# Nanobody changes against a carboxypeptidase regulatory-like domain

A tyrosine, with its broad ring and hydrogen-bonding tip, stood out among the strand residues of the target site, which also included a leucine, adjacent glycines and glutamates. The target was a carboxypeptidase regulatory-like domain-containing protein from Pseudomonadota, possibly just one domain of it, and the binder was a nanobody (VHH).

Target sequence: MAASLCSASFAHTPLCACYGNGDGTVLCEGGFSDGASAAGIAMKVVDGTGNAIVDGKMDSNSEFEFTAPEGPYSVVFEGGEGHQIVIPSTDIAQ

Starting nanobody: QVQLVESGGGLVQAGGSLRLSCAASGSISSHNIMGWYRQAPGKQRELVAAIAGAGRTYYADSVKGRFTLSRDNAKNTVYLQMNSLKPEDTAVYYCNVLSRGHYWGQGTQVTVSS

This is the structural model for those sequences.
Amino acid sequence: MAASLCSASFAHTPLCACYGNGDGTVLCEGGFSDGASAAGIAMKVVDGTGNAIVDGKMDSNSEFEFTAPEGPYSVVFEGGEGHQIVIPSTDIAQ
Amino acid sequence: QVQLVESGGGLVQAGGSLRLSCAASGSISSHNIMGWYRQAPGKQRELVAAIAGAGRTYYADSVKGRFTLSRDNAKNTVYLQMNSLKPEDTAVYYCNVLSRGHYWGQGTQVTVSS
């Protein structure tokens, strides 16, 4: 899933999408369904064995950029209290 | 900076159809999440439909099967086809682009009479 656009019972549903920049890096953009900024939201990149390769956060522009690892990986948007999005690398257009 | 121009709102009888359009310009690409929100009087703004860069769409449960969101990437334009309209769909509809934060259109009124 290139993005998780799930409408939850709360007004604070996370939105996140990632895409490749064409140079081996990946850019993720985030926000919330109530219009709130995703700045500072925790972000992780985990490999196919579950090891965290990157542990960071959305910047002040609600963006998170990383170098795509070789092999399968997932991007994790930690939206708080049960509002996690997991984006597998197969859903990220290069 | 992103500019959004909405069109297509209006008055329609219940059971009717409307098509909303939103053209985006400025610092935007086909990868940005675009969508439609709505706000009825006295209610909070709610997500209606969104489309991701890969073309995957998501809909609020209240509109599934009745509304269809599509995107013309060449024009950076999204369309919301609203069929089988109900009085409960009456609201101001806002286009939204997620690009370094949320950008909002000015809104277009949709009114569904019974």

Structures and outcomes alike were computed, so they are plausible estimates and not measurements. Residues are numbered sequentially along each chain, not by an antibody scheme. A script made each variant from the working design, meaning the best so far. The starting nanobody could not be placed reliably on the target.

## Variant 1: I33E and Y58M

I33E in the binder's first recognition loop, CDR1, together with Y58M in CDR2, reduced predicted binding. One change put a charge in place of a hydrophobic side chain and the other removed a ring, but neither design had a pose reliable enough to show which mattered.

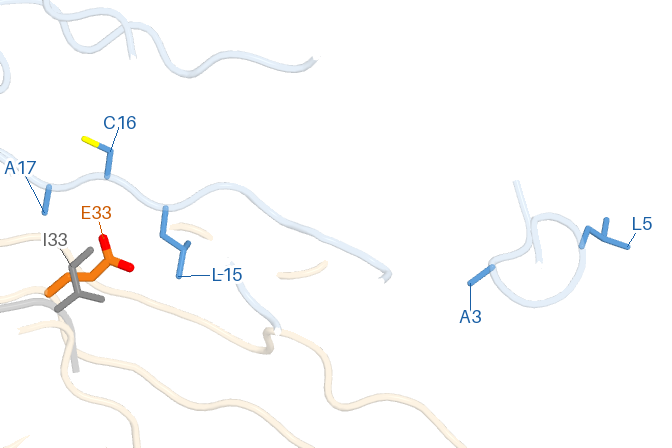
I33E with target L15, C16 and A17, showing the old side chain in gray, the new one in orange and target residues in blue. Only one of the repeated predictions is pictured each time, with dashes for its possible hydrogen bonds; the description keeps to bonds found in a majority of the models.

## Variant 2: A50S and R100H

Pairing A50S in CDR2 with R100H in CDR3 gave a variant inferior to the start by the score. It added a small hydroxyl group and replaced a long cation with a mostly neutral ring. Its placement was too uncertain for contacts to explain the result.

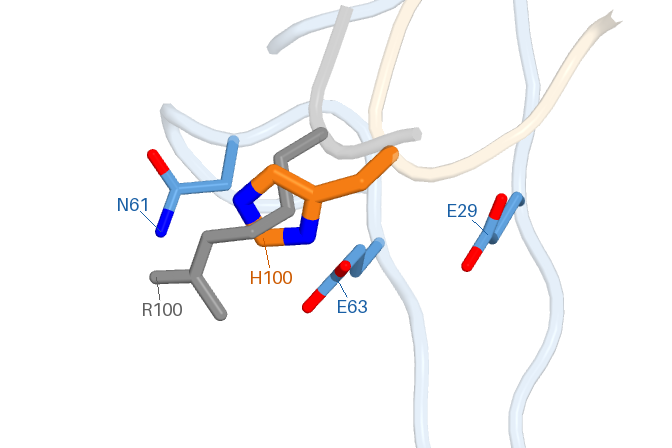
R100H shown with target E29, N61 and E63.

## Variant 3: I33V and L98Y

With I33V in CDR1 and L98Y in CDR3, the modelled interaction got weaker. Valine trimmed one hydrophobic side chain while tyrosine enlarged another. No dependable pose emerged, and their effects could not be separated.

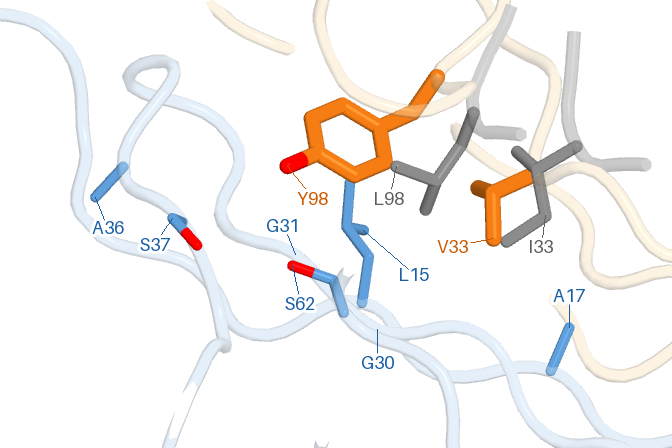
L98Y and I33V with target residues including L15, A17, G30 and G31.

## Variant 4: A50R and Y58K

The CDR2 changes A50R and Y58K lowered predicted binding. Added positive charge might seem to suit an acidic target, but charges help most when they can reach a partner, and no trustworthy placement showed that these did.

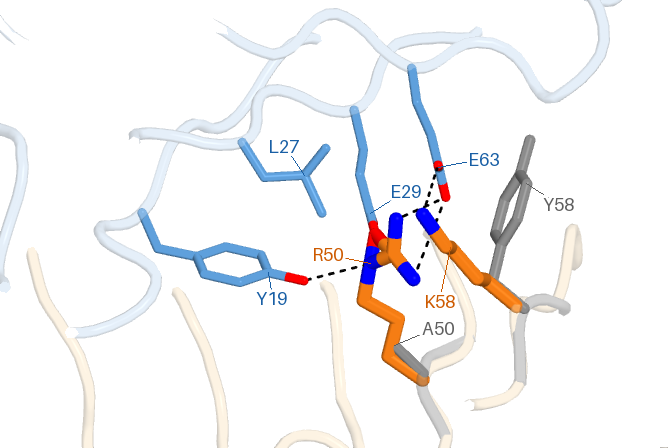
A50R and Y58K with target Y19, L27, E29 and E63, the old binder laid onto the new pose.

## Variant 5: L98Y

L98Y on its own was inferior to the start by the score. A bulky, hydroxyl-bearing ring at this CDR3 position was therefore unfavorable even without I33V, although the unsettled pose left the structural cause unknown.

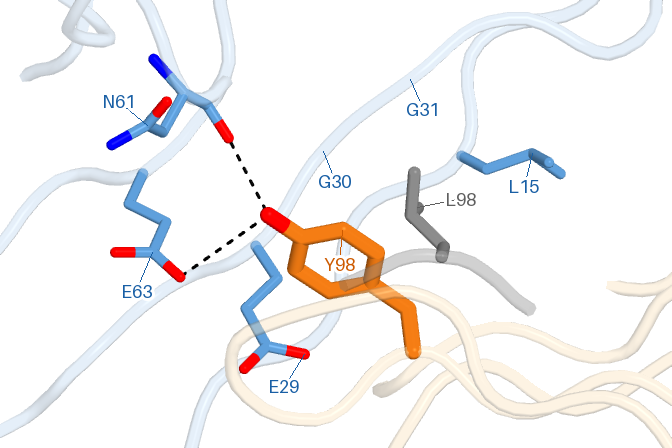
L98Y with target residues including L15, E29, G30 and G31.

## Variant 6: I51M and L98K

I51M in CDR2 and L98K in CDR3 together weakened the modelled interaction. Both replaced branched hydrophobic side chains with more flexible ones, and lysine also brought a charge. There were no reliable contacts to interpret.

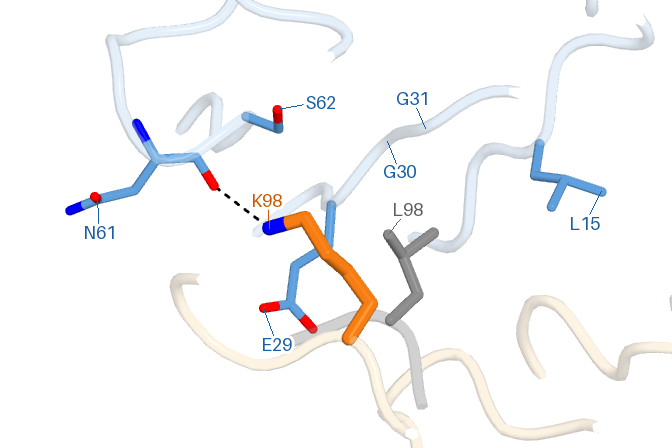
L98K with target residues including L15, E29, G30 and G31.

## Variant 7: I51L and Y58R

After I51L and Y58R, both in CDR2, predicted binding was reduced. The first change only moved a side-chain branch, whereas the second exchanged an aromatic ring for a cation. The pose remained doubtful, and neither change could be singled out.

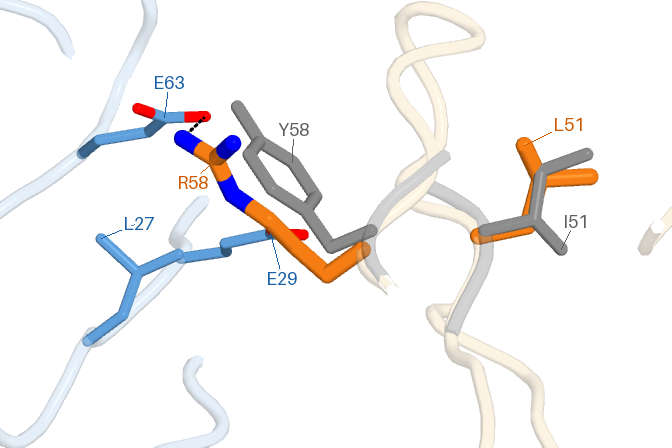
Y58R and I51L with target L27, E29 and E63, the old binder superimposed on the new pose.

## Variant 8: H31V and I33V

H31V and I33V put valines into CDR1 and proved inferior by the score. Both side chains became smaller, but without a credible pose no lost contact could be identified. The start remained the working design.

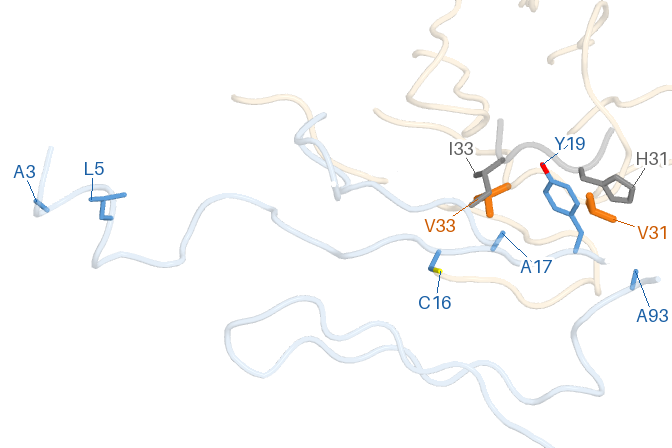
I33V and H31V with target residues including C16, A17, Y19 and A93.

## Variant 9: S99R

S99R in CDR3 improved predicted binding and was carried forward. The serine version had lacked a reliable placement, whereas this variant had one, in which binder R99 formed a salt bridge with target E63. The gain belonged to this single change, but it could have come from arginine's greater size and reach as readily as from its charge.

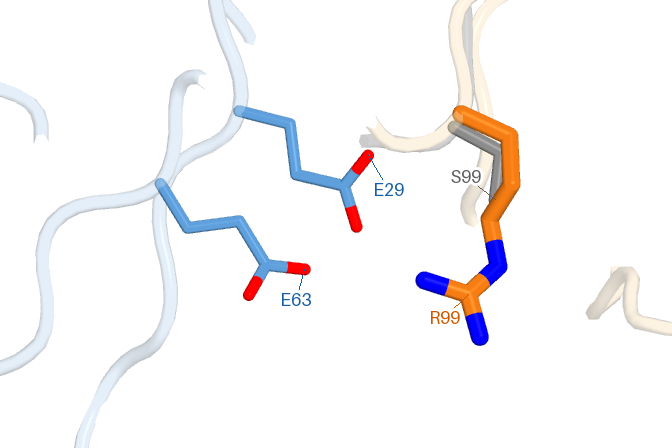
S99R shown with target E29 and E63.

## Variant 10: A50Y and Y58D

Adding A50Y and Y58D in CDR2 made the modelled interaction stronger, and both joined the working design. Binder A50 had made no lasting contact, while Y50 lay against target L15. Position 58 had no stable contact before or after.

Elsewhere, binder L98 also gained packing with target L15, binder S29 settled against target Y19, and R99 added a salt bridge to target E29. The bridge between binder R56 and target D91 disappeared. Better covering of the hydrophobic L15 was a plausible reason for the gain, though neither change was tested alone.

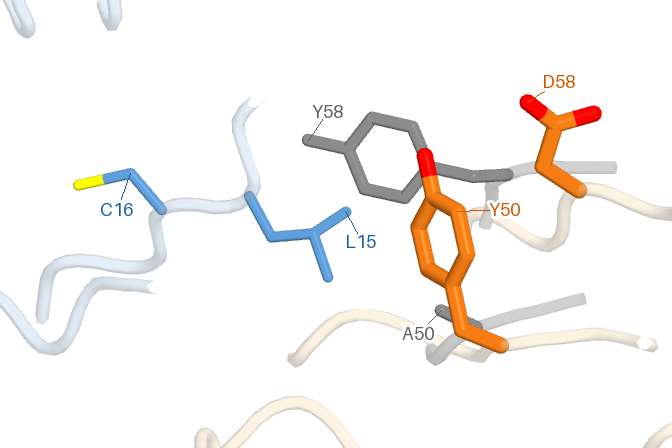
A50Y and Y58D shown with target L15 and C16.

## Variant 11: L98N

L98N greatly reduced predicted binding. In the working design, this CDR3 leucine rested on target L15, G30 and G31; with asparagine, the nanobody could no longer be placed with confidence. Glycines leave a strand's backbone uncovered, and leucine probably filled the shallow space above them in a way that a polar amide of similar size could not.

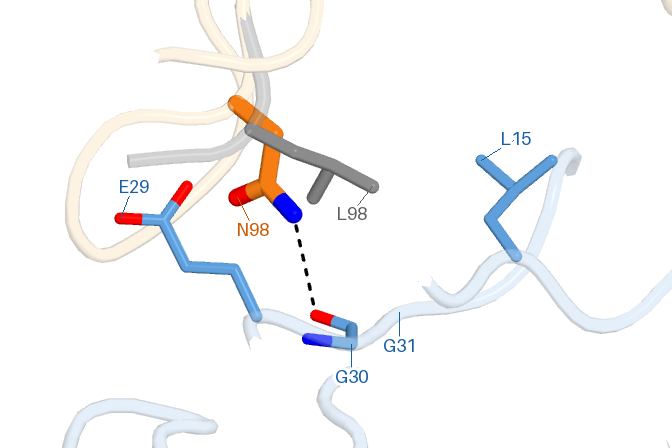
L98N shown with target L15, E29, G30 and G31.

## Variant 12: N32T and I33F

The CDR1 pair N32T and I33F was far inferior to the working design by the score. Binder N32 had grazed target Y19 and E29, whereas T32 kept no consistent contact, and binder S29 came away from Y19. F33 lay against target L15, C16 and A17, just as I33 had. The ring may have fitted that strand less well, or branched threonine may have disturbed the loop, but the modest contact differences did not explain so large a drop.

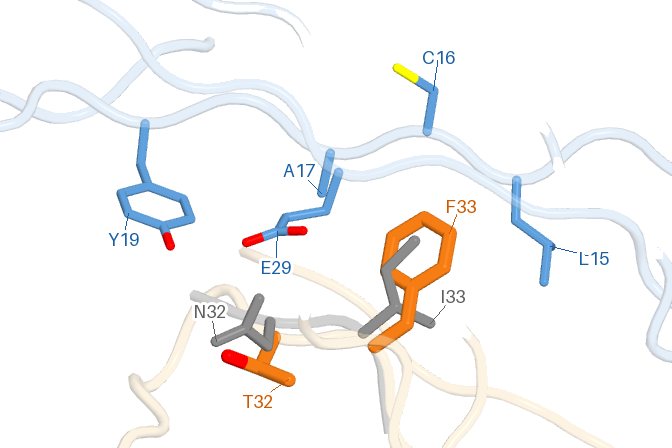
I33F and N32T with target L15, C16, A17, Y19 and E29.

## Variant 13: H102F

With H102F in CDR3, the modelled interaction got much weaker. Binder H102 had hydrogen-bonded to the backbone of target F32 and A36 while resting on G35. Phenylalanine packed against target L15, F32 and G35, but its ring had no nitrogen to make those bonds.

Binder L98 also lost its packing with target L15, binder R100 its backbone hydrogen bond to target E29, and binder S29 its contact with target Y19. The new hydrophobic contact apparently could not replace polar bonds that helped position CDR3.

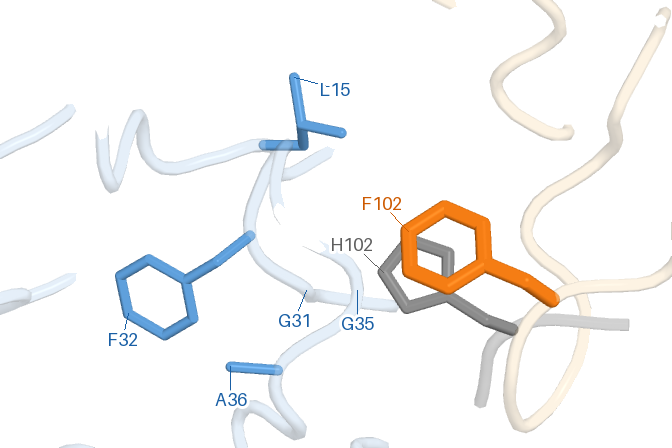
H102F with target L15, G31, F32, G35 and A36.

## Variant 14: L98A

L98A cut predicted binding sharply. Leucine's packing against target L15, G30 and G31 gave way to an uncertain pose. Alanine is nonpolar but was presumably too short to span that patch. Together with the asparagine and tyrosine results, this suggested that position 98 needed both hydrophobicity and about leucine's size.

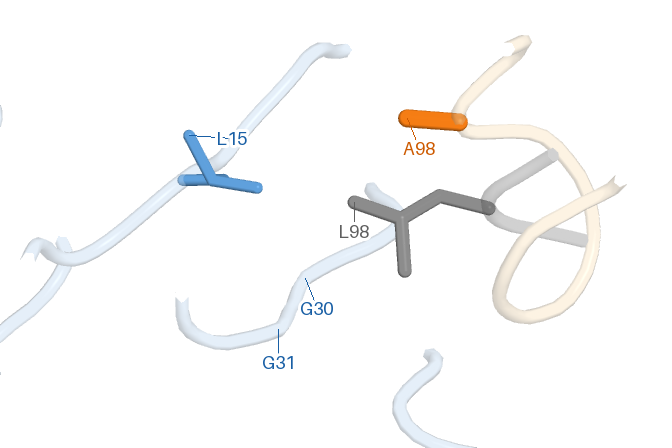
L98A shown with target L15, G30 and G31.

## Variant 15: R99F

R99F left predicted binding essentially unchanged, and the working design kept arginine. Binder R99 had formed salt bridges with target E29 and E63, while F99 only brushed E29, and binder S29 lost its packing with target Y19. Since an uncharged ring did about as well, the earlier advantage over serine may have owed more to bulk than to charge pairing.

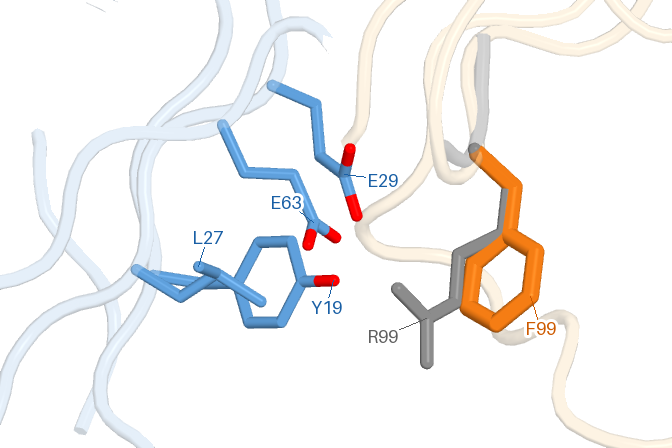
R99F with target Y19, L27, E29 and E63.

## Variant 16: I28V and N32H

I28V and N32H in CDR1 gave a variant superior by the score, which became the working design. Where binder N32 had only skimmed target Y19 and E29, H32 packed against both and hydrogen-bonded to Y19. Position 28 made no persistent target contact with either side chain.

Histidine's polar ring suits a tyrosine partner and was the likelier contributor, although an indirect effect of V28 could not be excluded. The gain came despite the loss of binder S29's packing with Y19 and of R99's salt bridges to target E29 and E63, again suggesting that those bridges were dispensable.

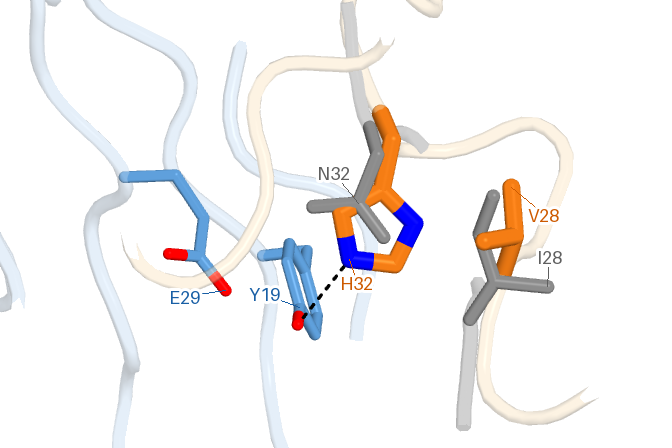
N32H and I28V shown with target Y19 and E29.

## Variant 17: H31F and R99L

Combining H31F in CDR1 with R99L in CDR3 weakened the modelled interaction, and neither was kept. Binder H31 had leaned on target Y19; F31 did so too and also reached target A93. Binder R99 had lightly touched target E29, while L99 made glancing contact with Y19, E29 and E63. These contacts did not account for the decline, which could have come from either change.

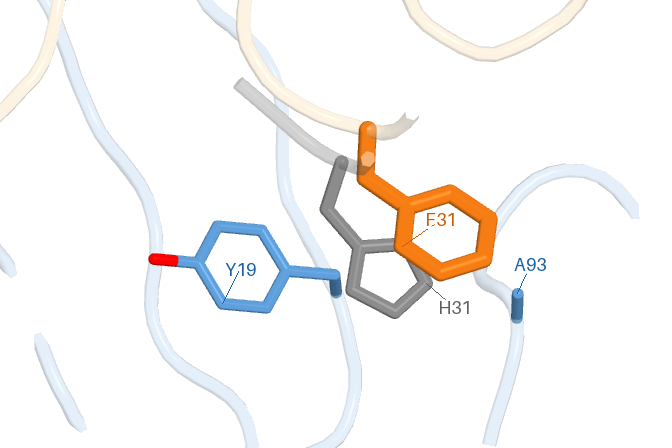
H31F shown with target Y19 and A93.

## The resulting design

The best design overall was variant 16, carrying I28V, N32H, A50Y, Y58D and S99R. It was far superior to the start by the score, and its interface was predicted with moderate confidence.

Final nanobody: QVQLVESGGGLVQAGGSLRLSCAASGSVSSHHIMGWYRQAPGKQRELVAYIAGAGRTDYADSVKGRFTLSRDNAKNTVYLQMNSLKPEDTAVYYCNVLRRGHYWGQGTQVTVSS

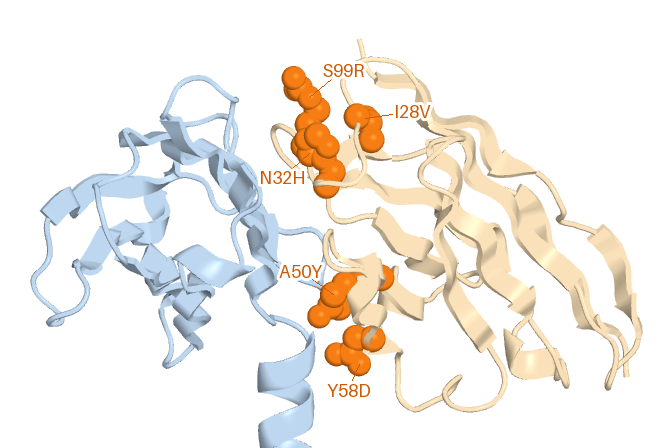
The whole final complex, with the target pale blue, the binder pale orange and side chains that differ from the start as orange spheres.

## What this target wants from a binder

The predictions favored fitted hydrophobic cover around target L15 and the neighboring glycines. Binder L98 had the clearest support: alanine and asparagine were very costly, and tyrosine was also unfavorable. Binder I33 lay along target L15, C16 and A17, and Y50 added a ring against L15, though the evidence for both came only from paired changes.

Around that patch, the models favored rings able to hydrogen-bond. In the final complex, binder H102 bonded to the backbone of target F32, and binder H32, introduced together with V28, bonded to target Y19, with H31 packed alongside. Binder R100 made a backbone hydrogen bond to target E29, and binder G101 paired its backbone with that of target N61. The nanobody's framework Y37 and L47 met target S33, with Y37 bonding to its backbone, but neither was varied.

At binder position 99, the predictions preferred arginine to serine and accepted phenylalanine about equally, so a large side chain seemed more useful than a salt bridge. They argued most strongly against shrinking L98 or making it polar, removing the hydrogen-bonding ability of H102, and combining T32 with F33.